# Exploring a minibinder for p-hydroxyphenylacetate 3-hydroxylase

The target is the reductase component of p-hydroxyphenylacetate 3-hydroxylase from Nitrososphaerota.

Target sequence: MDDGLRDLTARQEGLKAFMRLYPQGVTVVTTWVGDRAYGMTVSSFTSVSMNPPLVLIAIDRSANSYKAFTEAQMFAIHILSSSQALLSEIFAGRQKNHDKFKDVNYKEGPEKVPLLNDTLAYLVCRRYRIYEAGDHDLIICEVLDVVIKNPDLKPLIYRNRAYTTVAS

Starting binder: SEDDELEEAIMSLSSEELKELVAKRLKKMEARGKKDELYNALKNWLEDKPTNVTERMVKMFIAIQAIRERNGEDDDDDIFQ

All structures and outcomes here are computed predictions, not experimental measurements.

## Phe80 to Met

Problem: Is changing the binder's Phe80 to Met a gain or a loss for binding, in your view?

Solution: Seemingly neither; the prediction is a wash. Both side chains reach from a loop to the target's Val26, Thr41, Ser43, Tyr158 and Tyr163, suggesting that an aromatic ring is optional. The starting binder remains the working design.

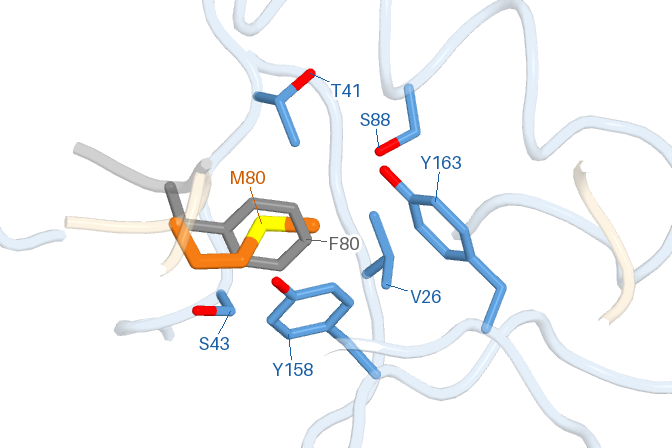
Phe80 (gray) to Met (orange), with target residues including Val26 and Tyr158 in blue. Only one of the repeated predictions is pictured each time, with dashes for its possible hydrogen bonds; the text follows the consensus of the predictions, so the two can differ.

## Asp76 to Glu and Asp78 to Glu

Problem: Do Asp76 to Glu and Asp78 to Glu make this a better binder?

Solution: No, it is predicted to be no different. Binder residue 76 loses its backbone hydrogen bond to target Arg161. Its loop neighbor 78 trades a salt bridge with target Arg20 for a place near the like-charged target Glu89. These contacts leave the tie unexplained, and neither substitution is kept.

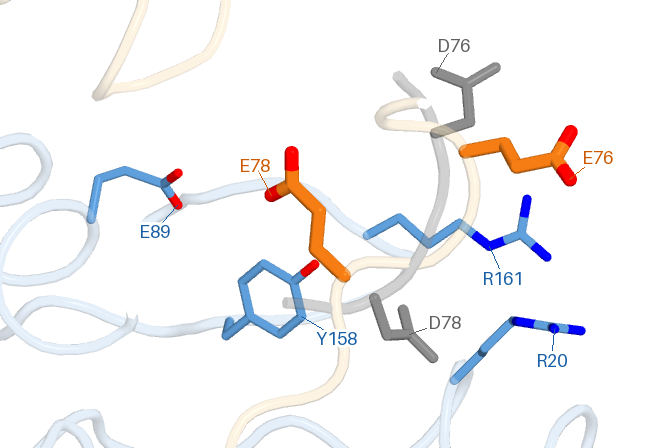
Asp76 to Glu and Asp78 to Glu, with target Arg20, Glu89 and Arg161.

## Phe80 to His

Problem: Weaker or stronger: the binder with Phe80 to His?

Solution: Neither, by prediction. Histidine keeps the same packing and adds hydrogen bonds to target Ser43, Ser88 and Tyr163. The cost of taking a polar ring out of water may offset them. Phe80 stays.

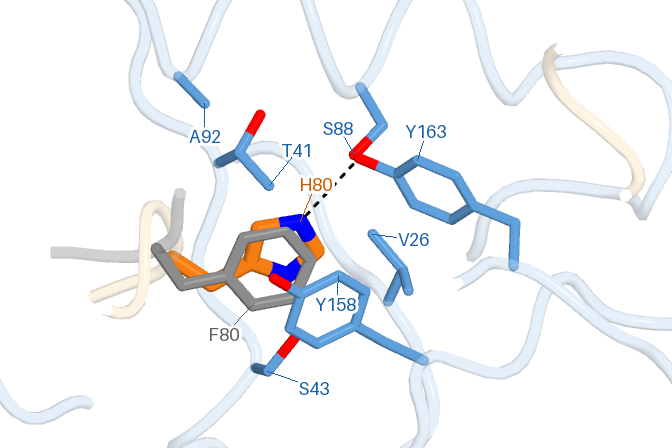
Phe80 to His, with target Ser43, Ser88 and Tyr163.

## Glu37 to Leu

Problem: I'm worried Glu37 to Leu might wreck binding. Should I be?

Solution: No, it is expected to enhance it. In the binder's helix 3, leucine keeps the backbone hydrogen bond with target Tyr163, still rests against Tyr163 and Thr164, and also reaches target Ser82. A nonpolar side chain plausibly suits this spot beside an aromatic ring better than a charged one. Leu37 joins the working design.

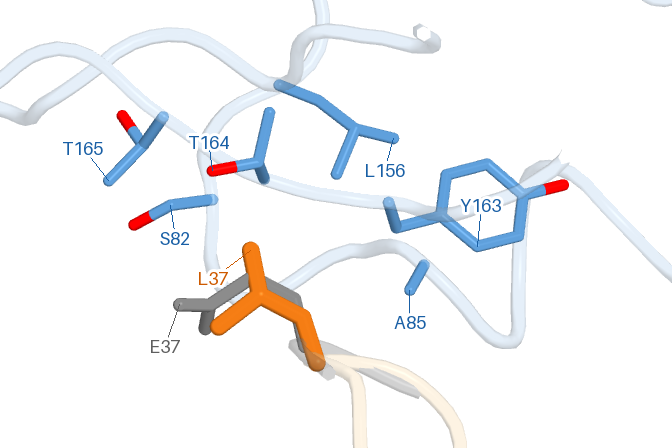
Glu37 to Leu, with target Ser82, Tyr163 and Thr164.

## Met57 to Arg and Phe61 to Leu

Problem: What happens to affinity when Met57 to Arg and Phe61 to Leu enter the binder?

Solution: Predicted affinity falls. In helix 4, Arg57 gains a hydrogen bond to the backbone of target Asp103 but loses methionine's contact with target Leu87. Leu61 meets target Leu86 and Glu89, as phenylalanine does. A charge beside a hydrophobic patch, a smaller side chain at 61, or both could be responsible. The pair is discarded.

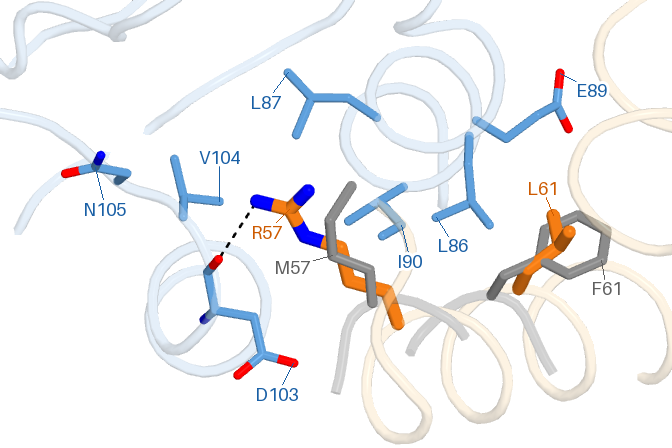
Met57 to Arg and Phe61 to Leu, with target Leu86, Leu87 and Asp103.

## Glu7 to Met

Problem: Would you call the Glu7 to Met variant a gain or a loss for binding?

Solution: Seemingly neither, as modelled. This helix 1 position gives up a hydrogen bond to target Gln95, stays against that residue and adds contact with target His98. The exchange may be roughly even, and Glu7 stays.

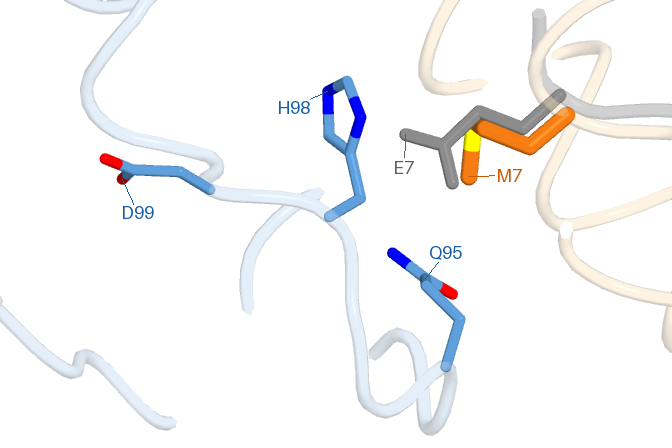
Glu7 to Met, with target Gln95 and His98.

## Leu42 to Met

Problem: Does Leu42 to Met make this a better binder?

Solution: No, the prediction is about the same. Leucine in helix 3 only grazes target Leu86, whereas methionine settles against it. The closer contact brings no evident benefit, so Leu42 remains.

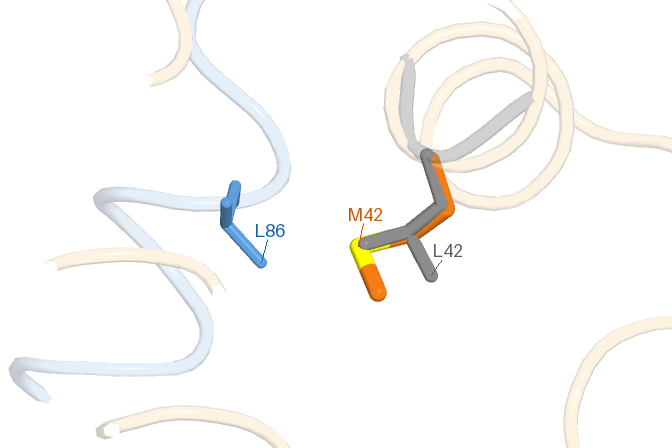
Leu42 to Met, with target Leu86.

## Ala63 to Ser

Problem: Weaker or stronger: the binder with Ala63 to Ser?

Solution: Neither, as computed. Both small side chains in helix 4 hardly reach target Gln95, and the added hydroxyl finds no steady partner on the target. The working design is unchanged.

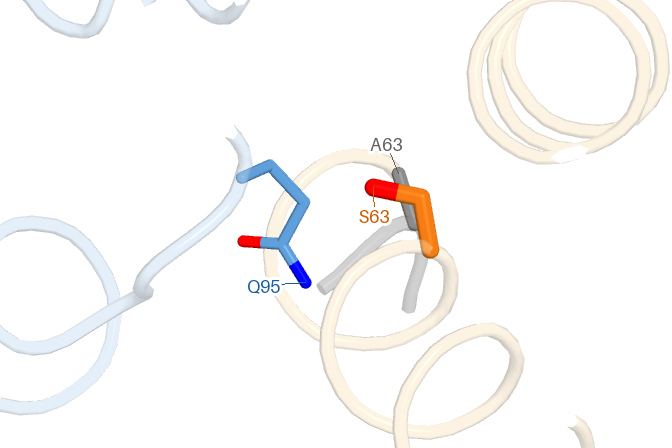
Ala63 to Ser, with target Gln95.

## Leu37 to Trp

Problem: Should I worry that Leu37 to Trp might wreck binding?

Solution: Yes, binding is predicted to worsen greatly. Tryptophan keeps leucine's neighbors and extends to target Thr165, but the backbone hydrogen bond with target Tyr163 disappears, as does binder Asn52's bond to target Ser83. The bulky ring probably pushes the backbones out of alignment. Leu37 stays.

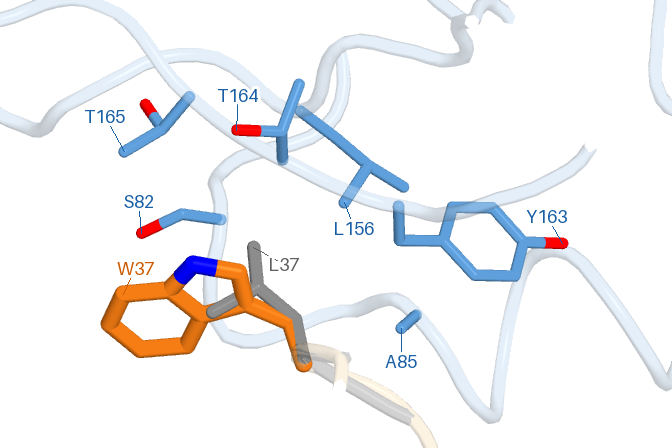
Leu37 to Trp, with target Tyr163 and Thr165.

## Leu37 to Phe

Problem: What happens to affinity when Leu37 to Phe is introduced into the binder?

Solution: Modelled affinity falls, though less than with tryptophan. Phenylalanine also reaches target Thr165 and forfeits the backbone bond with target Tyr163, again suggesting that a ring is too bulky here. Leucine is retained.

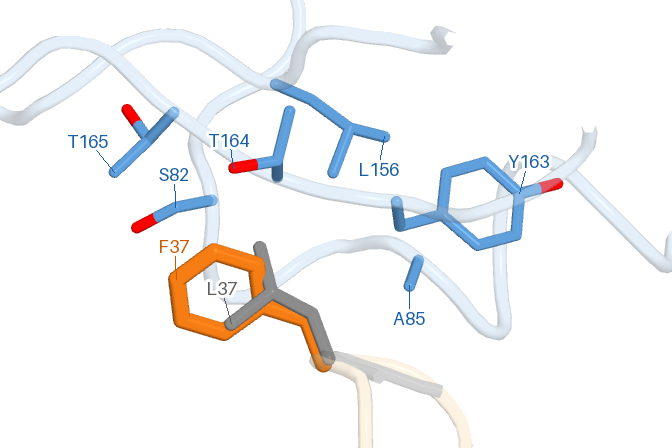
Leu37 to Phe, with target Ser82, Tyr163 and Thr165.

## Lys34 to Leu

Problem: In your view, is the Lys34 to Leu variant a gain or a loss for binding?

Solution: A wash, by prediction. This loop position swaps a hydrogen bond to the backbone of target Arg161 for nonpolar contact with target Ala162. That bond appears replaceable, but without a gain Lys34 stays.

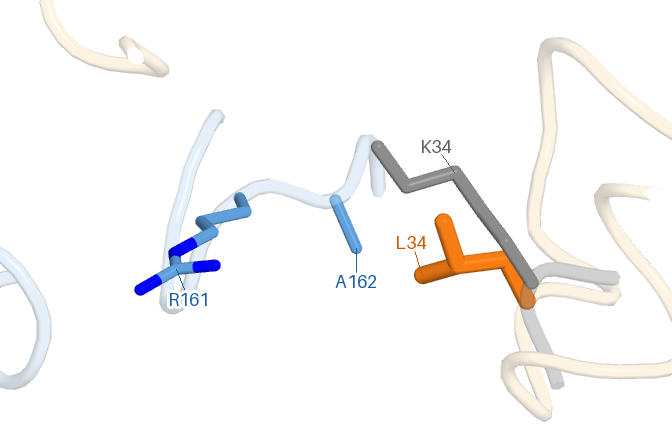
Lys34 to Leu, with target Arg161 and Ala162.

## Phe80 to Trp and Gln81 to His

Problem: Do Phe80 to Trp and Gln81 to His improve this binder?

Solution: No, predicted binding is much the same. Trp80 leaves the target's Val26 and Tyr158 site for Met19 and Gln24, while binder residue 81 loses its backbone hydrogen bond to target His136. Such tolerance suggests that the tip of the binder's tail contributes little. Neither substitution is kept.

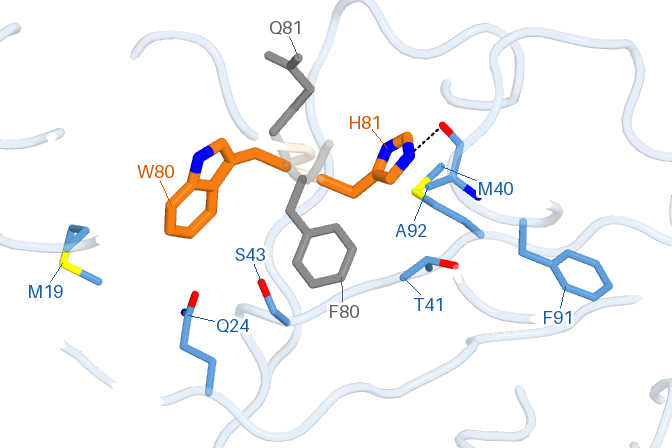
Phe80 to Trp and Gln81 to His, with target Met19, Gln24 and Thr41.

## Asp36 to Trp

Problem: Weaker or stronger: the binder with Asp36 to Trp?

Solution: Weaker, as modelled. The loop aspartate lies against target Ala162 and Tyr163 and hydrogen-bonds to the latter's backbone, whereas tryptophan merely brushes Tyr163. Binder Lys34 and Leu37 also lose their bonds to the target backbone, so Asp36 may position this whole segment. It stays.

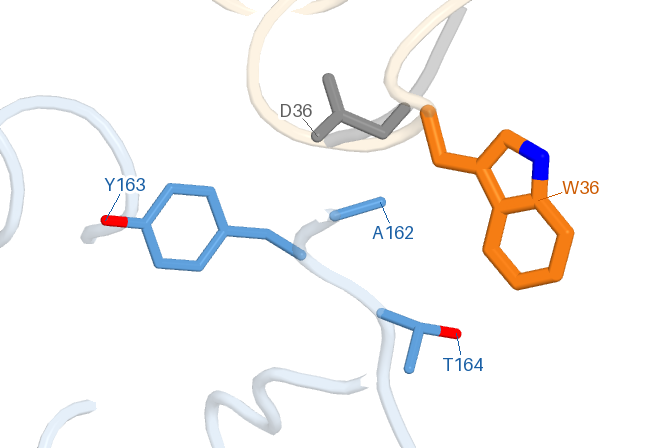
Asp36 to Trp, with target Ala162 and Tyr163.

## Leu38 to Met and Leu42 to Ala

Problem: I'm worried Leu38 to Met and Leu42 to Ala might wreck binding. Should I be?

Solution: Yes, predicted binding is far worse. Met38 loses leucine's contact with target Ala85 while keeping Leu86, Glu89 and Tyr163. Ala42, like leucine, only skims target Leu86. These modest changes hardly explain so large a drop. Helix 3 may be less well supported, but neither substitution can be blamed alone, and both are dropped.

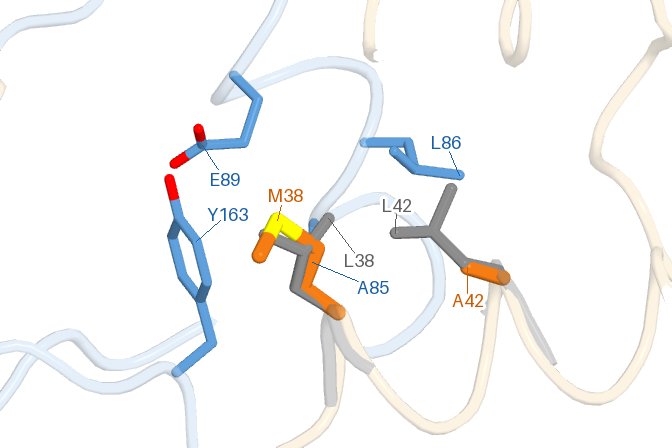
Leu38 to Met and Leu42 to Ala, with target Ala85 and Leu86.

## Asp78 to Ser

Problem: What happens to affinity when the binder takes on Asp78 to Ser?

Solution: Computed affinity holds steady. Salt bridges to target Arg20 and Arg161 vanish, and serine makes no lasting contact. Charge pairs on a loop may be worth little when water competes for them. The working design keeps Asp78.

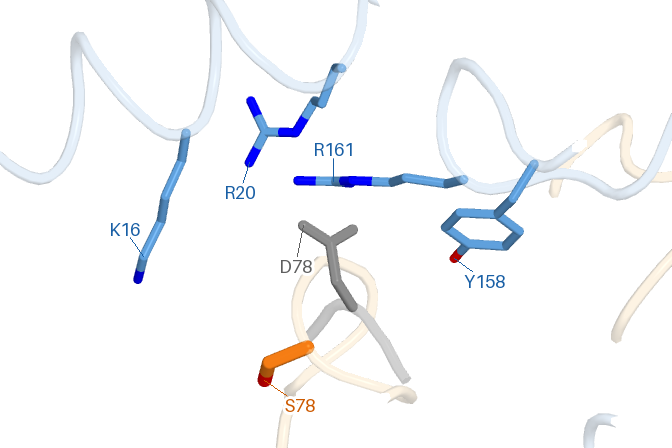
Asp78 to Ser, with target Arg20 and Arg161.

## Glu7 to Asp and Ile79 to Pro

Problem: Would you kindly judge the variant with Glu7 to Asp and Ile79 to Pro: a gain or a loss for binding?

Solution: Seemingly a gain, by prediction. The shorter Asp7 leaves target Gln95 to hydrogen-bond with target Asn97 and His98, and binder Met11 now also meets His98. Pro79 keeps isoleucine's contact with target Tyr158 and may stiffen the tail. Their contributions cannot be separated, and both join the working design.

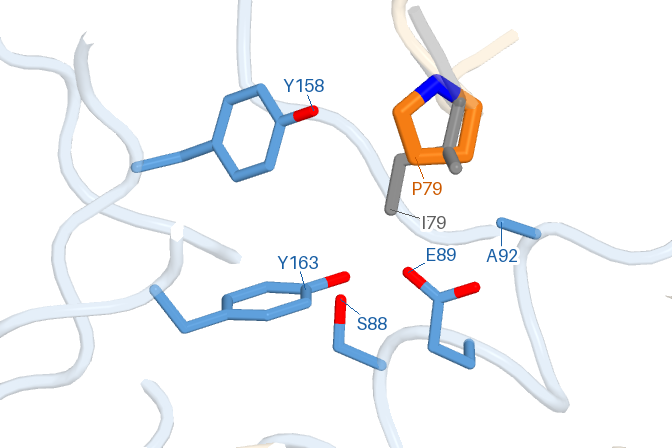
Ile79 to Pro, with target Glu89, Ala92 and Tyr158.

## Ala63 to Glu and Asp77 to Lys

Problem: Do Ala63 to Glu and Asp77 to Lys make this a better binder?

Solution: No, it is predicted to be no different. Glu63 still scarcely reaches target Gln95. Lys77 exchanges a glancing contact with target Lys16 for contact with target Ala92 and a backbone hydrogen bond to target Tyr158. The binder shifts, however, and its Pro79 and Phe80 lose some packing, so gains and losses may cancel. Neither substitution is kept.

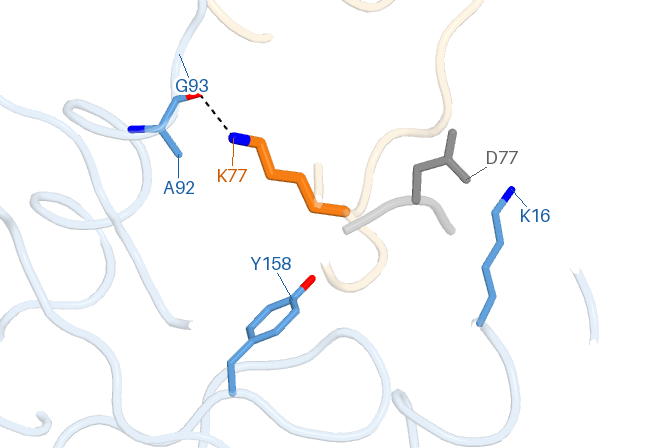
Asp77 to Lys, with target Lys16, Ala92 and Tyr158.

## What the predictions favor

The best design overall carries Glu7 to Asp, Glu37 to Leu and Ile79 to Pro. It is predicted to bind better than the start, with a confidently modelled interface.

Final binder: SEDDELDEAIMSLSSEELKELVAKRLKKMEARGKKDLLYNALKNWLEDKPTNVTERMVKMFIAIQAIRERNGEDDDDDPFQ

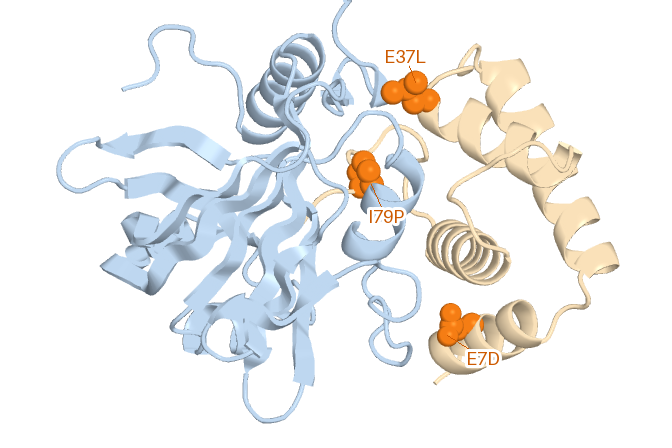
The final complex, with the target pale blue, the binder pale orange and substituted side chains as orange spheres.

The predictions favor a binder that fits closely along the target backbone around Tyr163, using a small hydrogen-bonding Asp36 and a nonpolar, moderately sized Leu37. Aromatic replacements at these positions disrupt the backbone pairing and are best avoided.

They also favor hydrophobic cover for the target's Ala85, Leu86, Leu87 and Ile90, supplied by binder Leu38, Met57, Met60, Phe61 and Ile64. Paired substitutions argue for keeping Leu38 with Leu42, and Met57 with Phe61, rather than adding charge or trimming side chains. Alongside, binder Arg56 and Arg68 form salt bridges with target Asp103 and Glu89, though no variant tests them.

Finally, a short acid at binder position 7 and proline at 79 are favored together. The other tail positions tried tolerate varied side chains, and extra hydrogen bonds there bring no predicted gain.